The target was a 10 kDa chaperonin from Planctomycetota: MGTSSSNKSQIEVVEPIGSRVLIRKDEDKKITKVGIHLPDKIEIPTITGRIVSISAQVDRDEDYPIRQYDRVLFNPKHGVPVDFEGDNRLFVIPVEDVVAVFRRES

The starting binder was an antibody Fv with these heavy and light variable domains: VH: DVQLQQSGAELVRPGASVKLSCKASGYNLKYVLEHWVKQTPVHGLEWIGAIVFYNGRTAYSQKFKGKATKTADKSSSTAYMELRSLTSEDSAVYYCTIRDLLIDRYNYWGQGTLVTVSS VL: DIVMTQSPKSMSMSVGERVTLSCKASENVGYDLSWYQQKPEQSPKLLIYGADKRHTGVPDRFTGSGSATDFTLTLSSVQAEDLADYYCGQDFDPPLTFGAGTKLELK

A model of the two together, with the target as the first chain:
Amino acid sequence: MGTSSSNKSQIEVVEPIGSRVLIRKDEDKKITKVGIHLPDKIEIPTITGRIVSISAQVDRDEDYPIRQYDRVLFNPKHGVPVDFEGDNRLFVIPVEDVVAVFRRES
Amino acid sequence: DVQLQQSGAELVRPGASVKLSCKASGYNLKYVLEHWVKQTPVHGLEWIGAIVFYNGRTAYSQKFKGKATKTADKSSSTAYMELRSLTSEDSAVYYCTIRDLLIDRYNYWGQGTLVTVSS
Amino acid sequence: DIVMTQSPKSMSMSVGERVTLSCKASENVGYDLSWYQQKPEQSPKLLIYGADKRHTGVPDRFTGSGSATDFTLTLSSVQAEDLADYYCGQDFDPPLTFGAGTKLELK
Repeated sequence: MGTSSSNKSQIEVVEPIGSRVLIRKDEDKKITKVGIHLPDKIEIPTITGRIVSISAQVDRDEDYPIRQYDRVLFNPKHGVPVDFEGDNRLFVIPVEDVVAVFRRES
Repeated sequence: DVQLQQSGAELVRPGASVKLSCKASGYNLKYVLEHWVKQTPVHGLEWIGAIVFYNGRTAYSQKFKGKATKTADKSSSTAYMELRSLTSEDSAVYYCTIRDLLIDRYNYWGQGTLVTVSS
Repeated sequence: DIVMTQSPKSMSMSVGERVTLSCKASENVGYDLSWYQQKPEQSPKLLIYGADKRHTGVPDRFTGSGSATDFTLTLSSVQAEDLADYYCGQDFDPPLTFGAGTKLELK
């Protein structure tokens, strides 16, 4: 009957808790599409990605106007990588490290 | 197993509307982005729009704004697309397809729904 | 909108031949490029995701490669069951867009 190291569910649920969000990092794209000028104080590698999930706490907080699927610029410094099937693009990030939300002009 | 079951073929008159459905089973829809794609021999595959199943947020191709409206019903695991003011150019096969925001490789397609607009 | 350009439009091949299909994006899509197979009277089926990763159950003869704007699907040895239309599509940025497809026919 299945081994502990090789028998995994095909679909897992990853829920951020506390003041956190789950982000899927973009590959090799760093240029913002809307030309937003970022504050000069952003001096470490900032990474773009897409919001996969938002904790219940963040979702209830009107001060964080981010939603599932938003494209964001974020600071990965305090991010916790989610090791999933060799996919190194998932991170749980404190919401305060989400720097900007990209929105398309309507 | 994951299945996307689309509603049946439609034969409709010009000027009418049609509401197509796509029911998902065997999959957790919390992370799902559900799309609709139009296929014709002339234009190939054309993206119509998408809905984030869990929060109802939509996006549409500019070509289909005003033509298509997407909604989702979490309790029945069903997404809908209404096409309005139909013309012969709307005759096509319409597919629903899902992608998972968490798991990059999960992409499933429904069987397609033929819409025929005839006078 | 990101325009996806596929070539050739069609090709006729014999069983066992090597086939190379091209897909070019008008903008950098990184690795967010998928390849789909559509057999007659069927819905599209995912073959390759992330530019070069085979979906579960896809034979080893299918190989995806490329990044940024230039992508290739290679069949190392075409089989009779590979008769289909092949599409590339980007899912980096809405609106999602697809190439016009390449029709693979057997001689």

The site consisted mostly of target loops and strands. The heavy chain lay against a largely nonpolar patch that included target I11, V13, V14, V52 and Y69, and reached charged target residues such as E15, E85 and R89. The light chain met a more polar stretch around target E27, K29, R50 and R71.

Residues are numbered sequentially along each chain, not by an antibody numbering scheme. Every structure and binding effect described here was computed rather than measured. Each mutant was built on and compared with the best design so far, called the template.

## Mutant 1: heavy I103R

Given heavy I103R, the model expected improved binding. The isoleucine, in CDR-H3, had packed against target I11 and F84. Arginine gave up the packing on I11 but kept F84, and it also lay against target E85 and formed a salt bridge with it. Its long stem and charged tip probably suited a spot where an aromatic ring sat beside an acid. This mutant became the template.

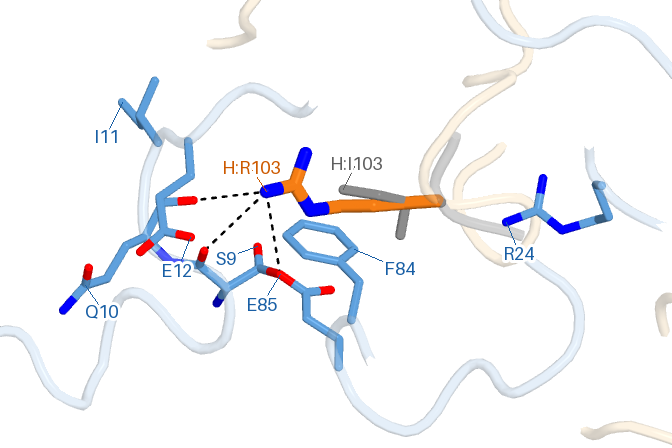
Heavy I103R is shown near target I11, F84 and E85, with the old side chain gray, the new one orange and the target's residues blue. Dashes in these pictures mark polar contacts in a single prediction; a bond that most other predictions lack is treated as absent in the text.

## Mutant 2: heavy L102H

The predicted effect of heavy L102H on binding was neutral. This CDR-H3 leucine had rested on target V14, V52 and F84, with a backbone hydrogen bond to target R24. Histidine kept these, reached target V13 and L22, and hydrogen-bonded to the backbone of V14. Heavy Y31, however, lost its own bond to that backbone, so the change may have amounted to a trade. The template stayed as it was.

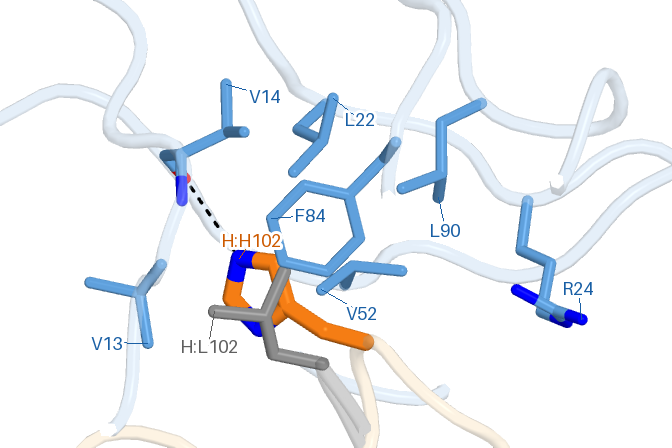
Heavy L102H is shown among target V13, V14, L22, R24, V52 and F84.

## Mutant 3: light D32Y/F92I

When light D32Y/F92I was introduced, the computed verdict for binding was improvement. In the template, light D32 of CDR-L1 had sat near target D26, pairing like charges. Tyrosine removed that charge, packed against D26 and hydrogen-bonded to it. In CDR-L3, isoleucine preserved the phenylalanine's packing on target R71 and its backbone bond to target R50. Replacing repulsion with a hydrogen bond was the more obvious explanation, although neither edit was tested alone. Both were carried forward.

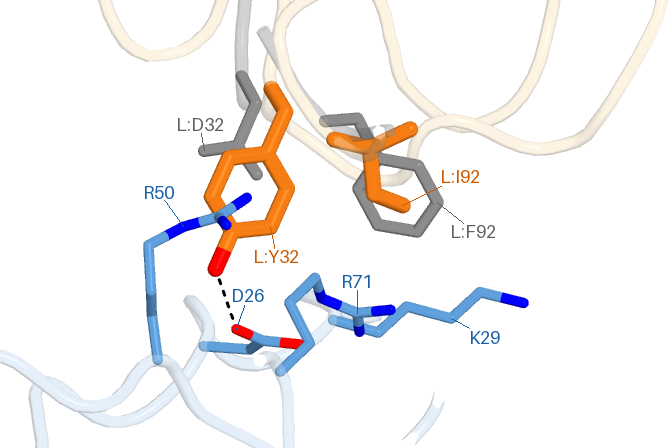
Light D32Y/F92I is shown with target D26, R50 and R71.

## Mutant 4: heavy R57H

As for heavy R57H, the binder was predicted to bind about as well as before. The CDR-H2 arginine had leaned on target R67 despite their shared positive charge, whereas histidine only grazed target D59. Lost packing and relieved repulsion may have cancelled out. The edit was not kept.

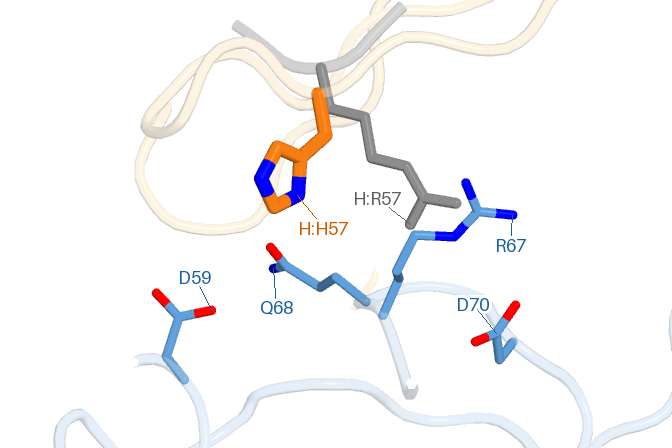
Heavy R57H is shown near target D59 and R67.

## Mutant 5: heavy D104G/R105H

For modelled binding to the target, heavy D104G/R105H was detrimental. In CDR-H3, heavy D104 had packed on target R24 and formed salt bridges with R24 and R89, though it also lay near the acidic target D87. Heavy R105 had paired with target E85. Glycine and histidine made only glancing contact with R24 and E85, respectively, and heavy L101 lost its backbone bond to R24. Glycine may have loosened the loop as well as removing a side chain, but the two edits could not be separated. Both were dropped.

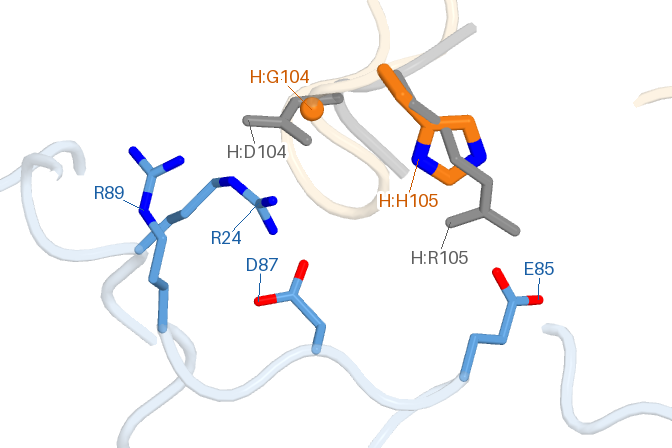
Heavy D104G/R105H is shown with target R24, E85, D87 and R89.

## Mutant 6: heavy K30R/Y31H

Following heavy K30R/Y31H, the modelled complex showed essentially unchanged binding. Arginine retained the lysine's salt bridge with target E15 and added packing on target V13. Next to it in CDR-H1, histidine kept the tyrosine's contact with V13 and its bond to the backbone of target V14, but no longer reached target E15, V52 or S53. The retained contacts were apparently enough, and the template remained in place.

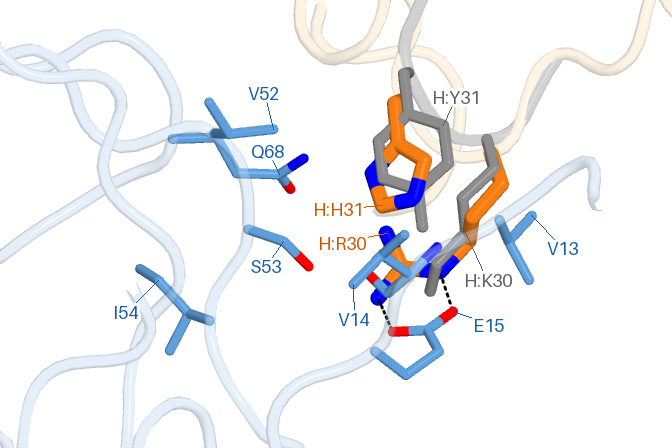
Heavy K30R/Y31H is shown beside target V13, V14, E15, V52 and S53.

## Mutant 7: light P94F

Given light P94F, the model expected unaltered binding. Proline and phenylalanine both packed against target Y69 from CDR-L3. The larger ring found no additional partner, which may explain why it brought no advantage. Proline was retained.

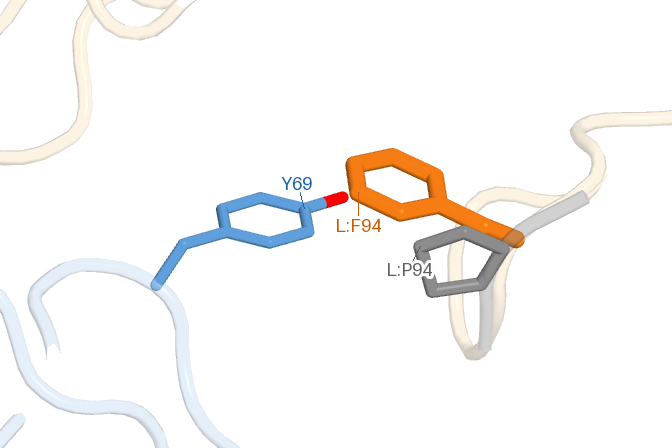
Light P94F is shown next to target Y69.

## Mutant 8: heavy L33I/Y54K

The computed effect of heavy L33I/Y54K on binding was positive. Isoleucine in CDR-H1 packed on target Y69, as leucine had. In CDR-H2, the tyrosine had made no lasting contact, and lysine merely brushed target E15, S53, I54 and Q68. Elsewhere, heavy R57 gained a hydrogen bond to the backbone of Q68, while heavy K30 lost its salt bridge with E15. These contacts did not clearly explain the gain, and neither edit could be credited alone. The pair entered the template.

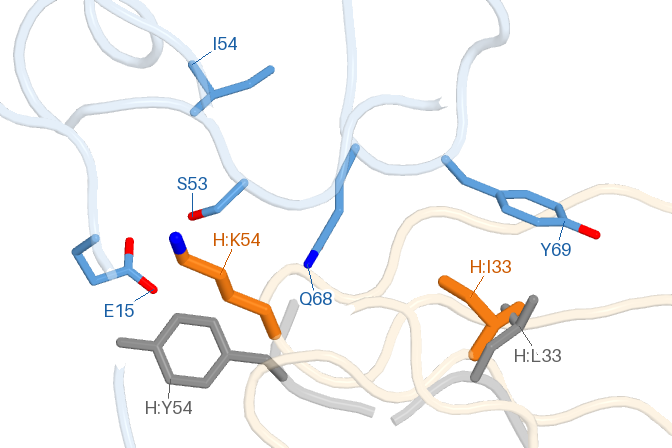
Heavy L33I/Y54K is shown with target E15, S53, I54, Q68 and Y69.

## Mutant 9: heavy V52Y/R103D

When heavy V52Y/R103D was introduced, the predicted verdict for binding was severe impairment. In CDR-H2, valine had scarcely met target Q68, and tyrosine now packed on target Y69. At heavy 103, aspartate lost the arginine's packing on target F84 and E85, its salt bridge with E85 and a hydrogen bond to the backbone of target I11. It also put a negative charge beside E85. That reversal was the likelier cause, in keeping with mutant 1, though the bulky tyrosine may have contributed. Neither edit was kept.

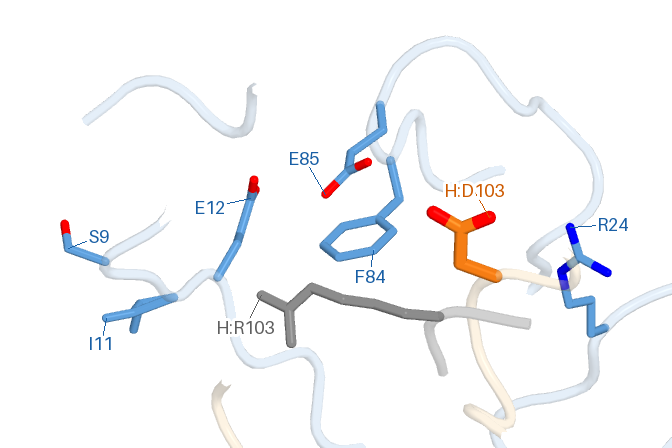
Heavy R103D is shown near target I11, F84 and E85.

## Mutant 10: heavy R105K

As for heavy R105K, the binder ended up with much the same predicted binding. The arginine's salt bridge with target E85 disappeared, and lysine found no stable partner. That bridge therefore seemed dispensable, perhaps because heavy R103 also engaged E85. The template kept its arginine.

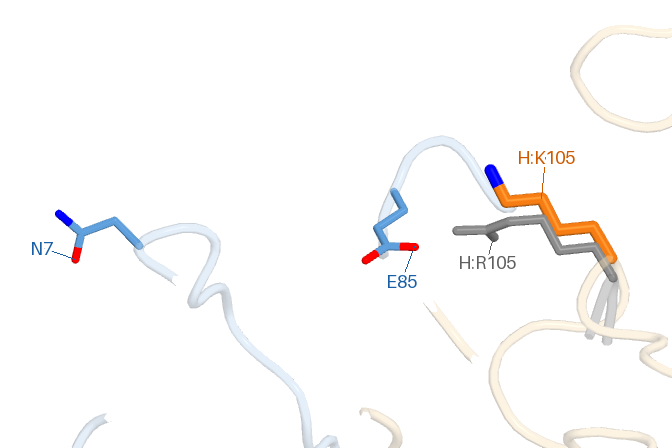
Heavy R105K is shown with target N7 and E85.

## Mutant 11: heavy D104L with light I92F

For predicted binding, heavy D104L with light I92F was neutral. Leucine still packed on target R24, giving up both the salt bridges with target R24 and R89 and the repulsion from target D87. The restored light F92 kept the contacts with target R50 and R71 and added packing on target D26, while light Y32 lost its hold on D26. Set beside mutant 5, this suggested that packing from heavy 104 might matter more than its charge. The template was unchanged.

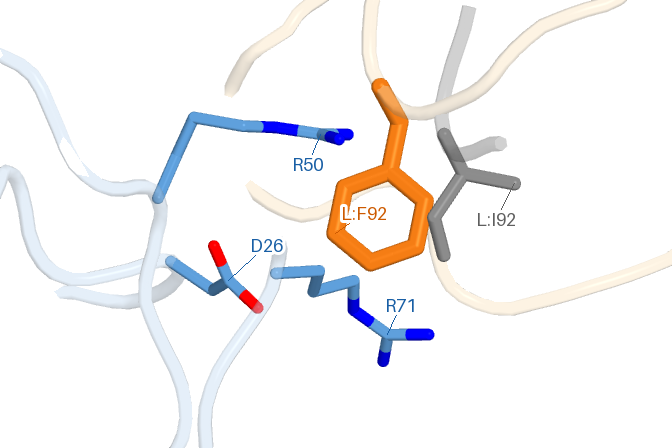
Light I92F is shown with target D26, R50 and R71.

## Mutant 12: heavy R99Q with light D52Y

Following heavy R99Q with light D52Y, the complex showed impaired binding in the model. Heavy R99, at the base of CDR-H3, had had no persistent target contact, whereas glutamine packed on and hydrogen-bonded to target Y69. In CDR-L2, tyrosine replaced a repulsion from target E27 with a hydrogen bond and packed on target E27 and K30. These apparently favorable contacts did not explain the decline. The arginine may have supported the loop from within, but that was only a conjecture. Both edits were discarded.

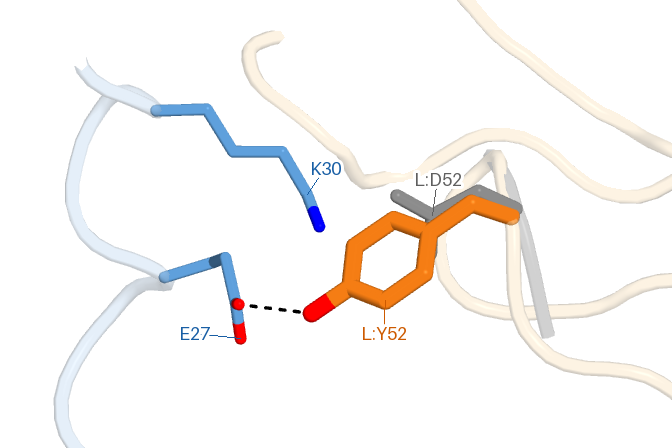
Light D52Y is shown beside target E27 and K30.

## Mutant 13: heavy N28F

Given heavy N28F, the model expected binding to stay about level. The CDR-H1 asparagine had hydrogen-bonded to the backbone of target E12, and phenylalanine packed on target V13 instead. Heavy K30 meanwhile left V13 and regained its salt bridge with target E15. Polar and nonpolar contacts seemed to have been exchanged evenly, and the edit was not adopted.

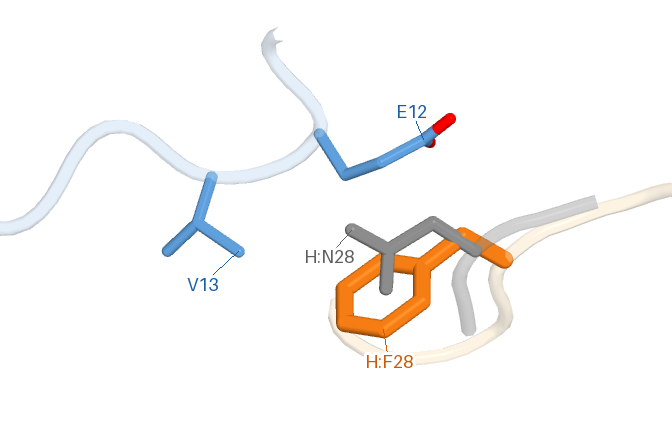
Heavy N28F is shown with target E12 and V13.

## Mutant 14: heavy L101W with light I92F

The predicted effect of heavy L101W with light I92F on binding was strongly negative. Tryptophan kept the CDR-H3 leucine's packing on target V52, Q68 and Y69 and its backbone bond to target R24, and added a bond to the backbone of target I51. Light 92 kept the same partners. Nearby, however, heavy L102 slipped off target V14 and heavy K30 lost its bond to Q68. Because light I92F had been tolerated in mutant 11, suspicion fell on the large indole, which may have displaced its neighbors. The template stood.

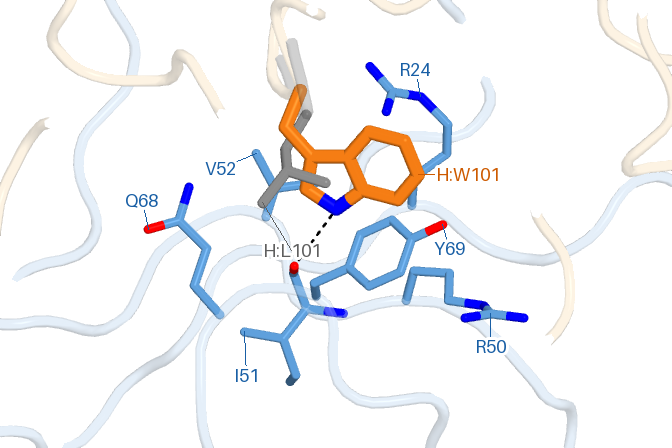
Heavy L101W is shown among target R24, I51, V52, Q68 and Y69.

## Mutant 15: light Y31L

When light Y31L was introduced, the computed verdict for binding was no real change. This CDR-L1 tyrosine had packed on target E27, and leucine did the same while also reaching target K29. The position appeared to need neither an aromatic ring nor a hydroxyl. The edit was not carried forward.

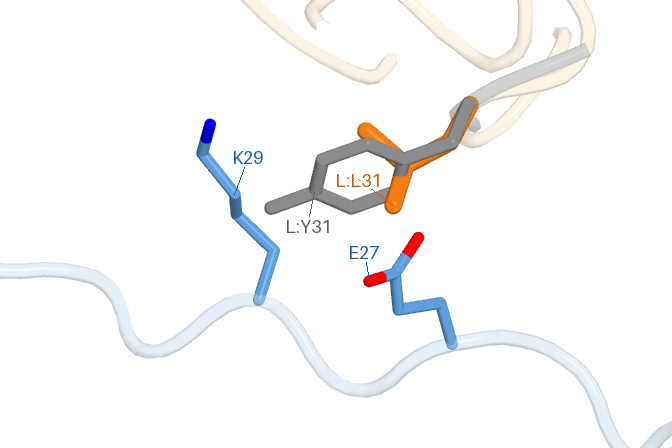
Light Y31L is shown with target E27 and K29.

## Mutant 16: heavy D104L with light D52Y

As for heavy D104L with light D52Y, the binder was expected to bind about as well as the template. Leucine again kept the packing on target R24 without the aspartate's salt bridges. Tyrosine again packed on and hydrogen-bonded to target E27, although light K53 lost its salt bridge with that residue. Tolerance of light D52Y here pointed toward heavy R99Q as the problem in mutant 12, without proving it. Neither edit was retained.

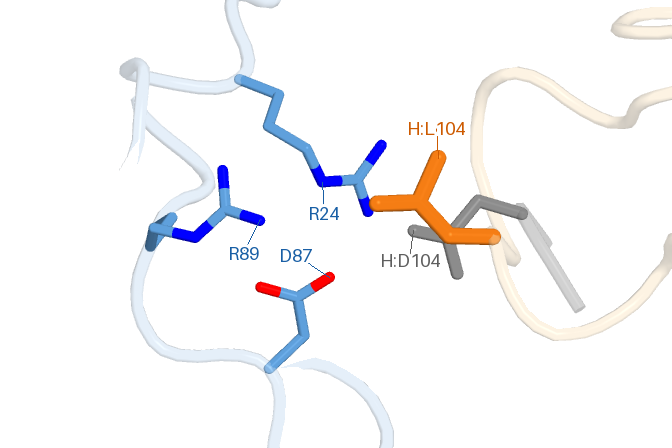
Heavy D104L is shown near target R24, D87 and R89.

## Mutant 17: heavy L101Y/R103Q

For modelled binding, heavy L101Y/R103Q was highly detrimental. Tyrosine kept only the leucine's packing on target Y69, losing target V52 and Q68 and the backbone bond to target R24. Glutamine still packed on target F84 but lacked the arginine's contacts with target E85 and the backbone of I11. Either edit could have done the damage, since a large ring at heavy 101 and loss of the positive charge at heavy 103 had each accompanied an earlier decline. Both were dropped.

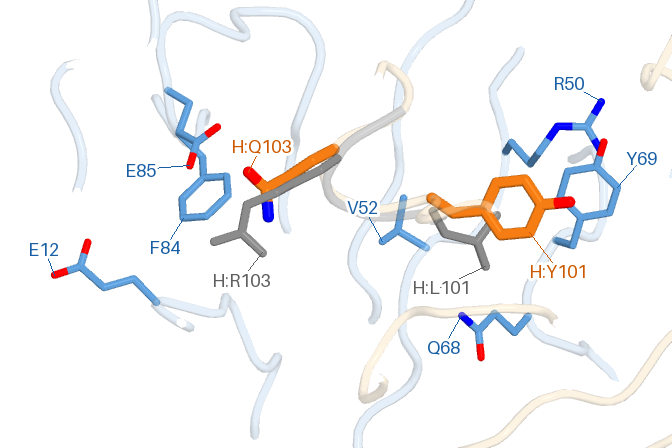
Heavy L101Y/R103Q is shown with target V52, Q68, Y69, F84 and E85.

## The final design

The best design overall was mutant 8, which carried heavy L33I/Y54K/I103R and light D32Y/F92I. Its predicted binding was far better than that of the starting Fv, and its interface was modelled with confidence.

Its sequences were: VH: DVQLQQSGAELVRPGASVKLSCKASGYNLKYVIEHWVKQTPVHGLEWIGAIVFKNGRTAYSQKFKGKATKTADKSSSTAYMELRSLTSEDSAVYYCTIRDLLRDRYNYWGQGTLVTVSS VL: DIVMTQSPKSMSMSVGERVTLSCKASENVGYYLSWYQQKPEQSPKLLIYGADKRHTGVPDRFTGSGSATDFTLTLSSVQAEDLADYYCGQDIDPPLTFGAGTKLELK

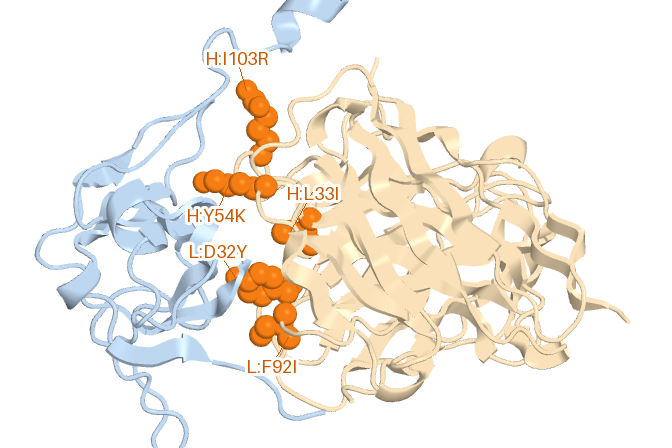
The whole final complex is shown with the target pale blue, the binder pale orange and the side chains that differ from the start as orange spheres.

## What this target wanted from a binder

The predictions favored an interface centered on CDR-H3. Heavy L101 and L102 covered the patch around target V14, V52, Y69 and F84 while their backbones bonded to target R24. Heavy 101 seemed to need a modest aliphatic side chain, whereas heavy 102 also accepted histidine. The clearest preference was for arginine at heavy 103, spanning target F84 and E85. Heavy 104 tolerated aspartate or leucine, both of which packed on R24.

Around this core, heavy K30 and Y31 covered target V13 to E15, with room for substitution, and the heavy I33/K54 pair was favored for reasons that remained unclear. On the light chain, the predictions preferred Y32 beside target D26, together with I92 against target R71.

The changes to avoid, all observed in paired edits, were large aromatics at heavy 101, aspartate or glutamine at heavy 103, heavy D104G/R105H and probably heavy R99Q. Extra contacts at the rim were not enough by themselves to improve predicted binding.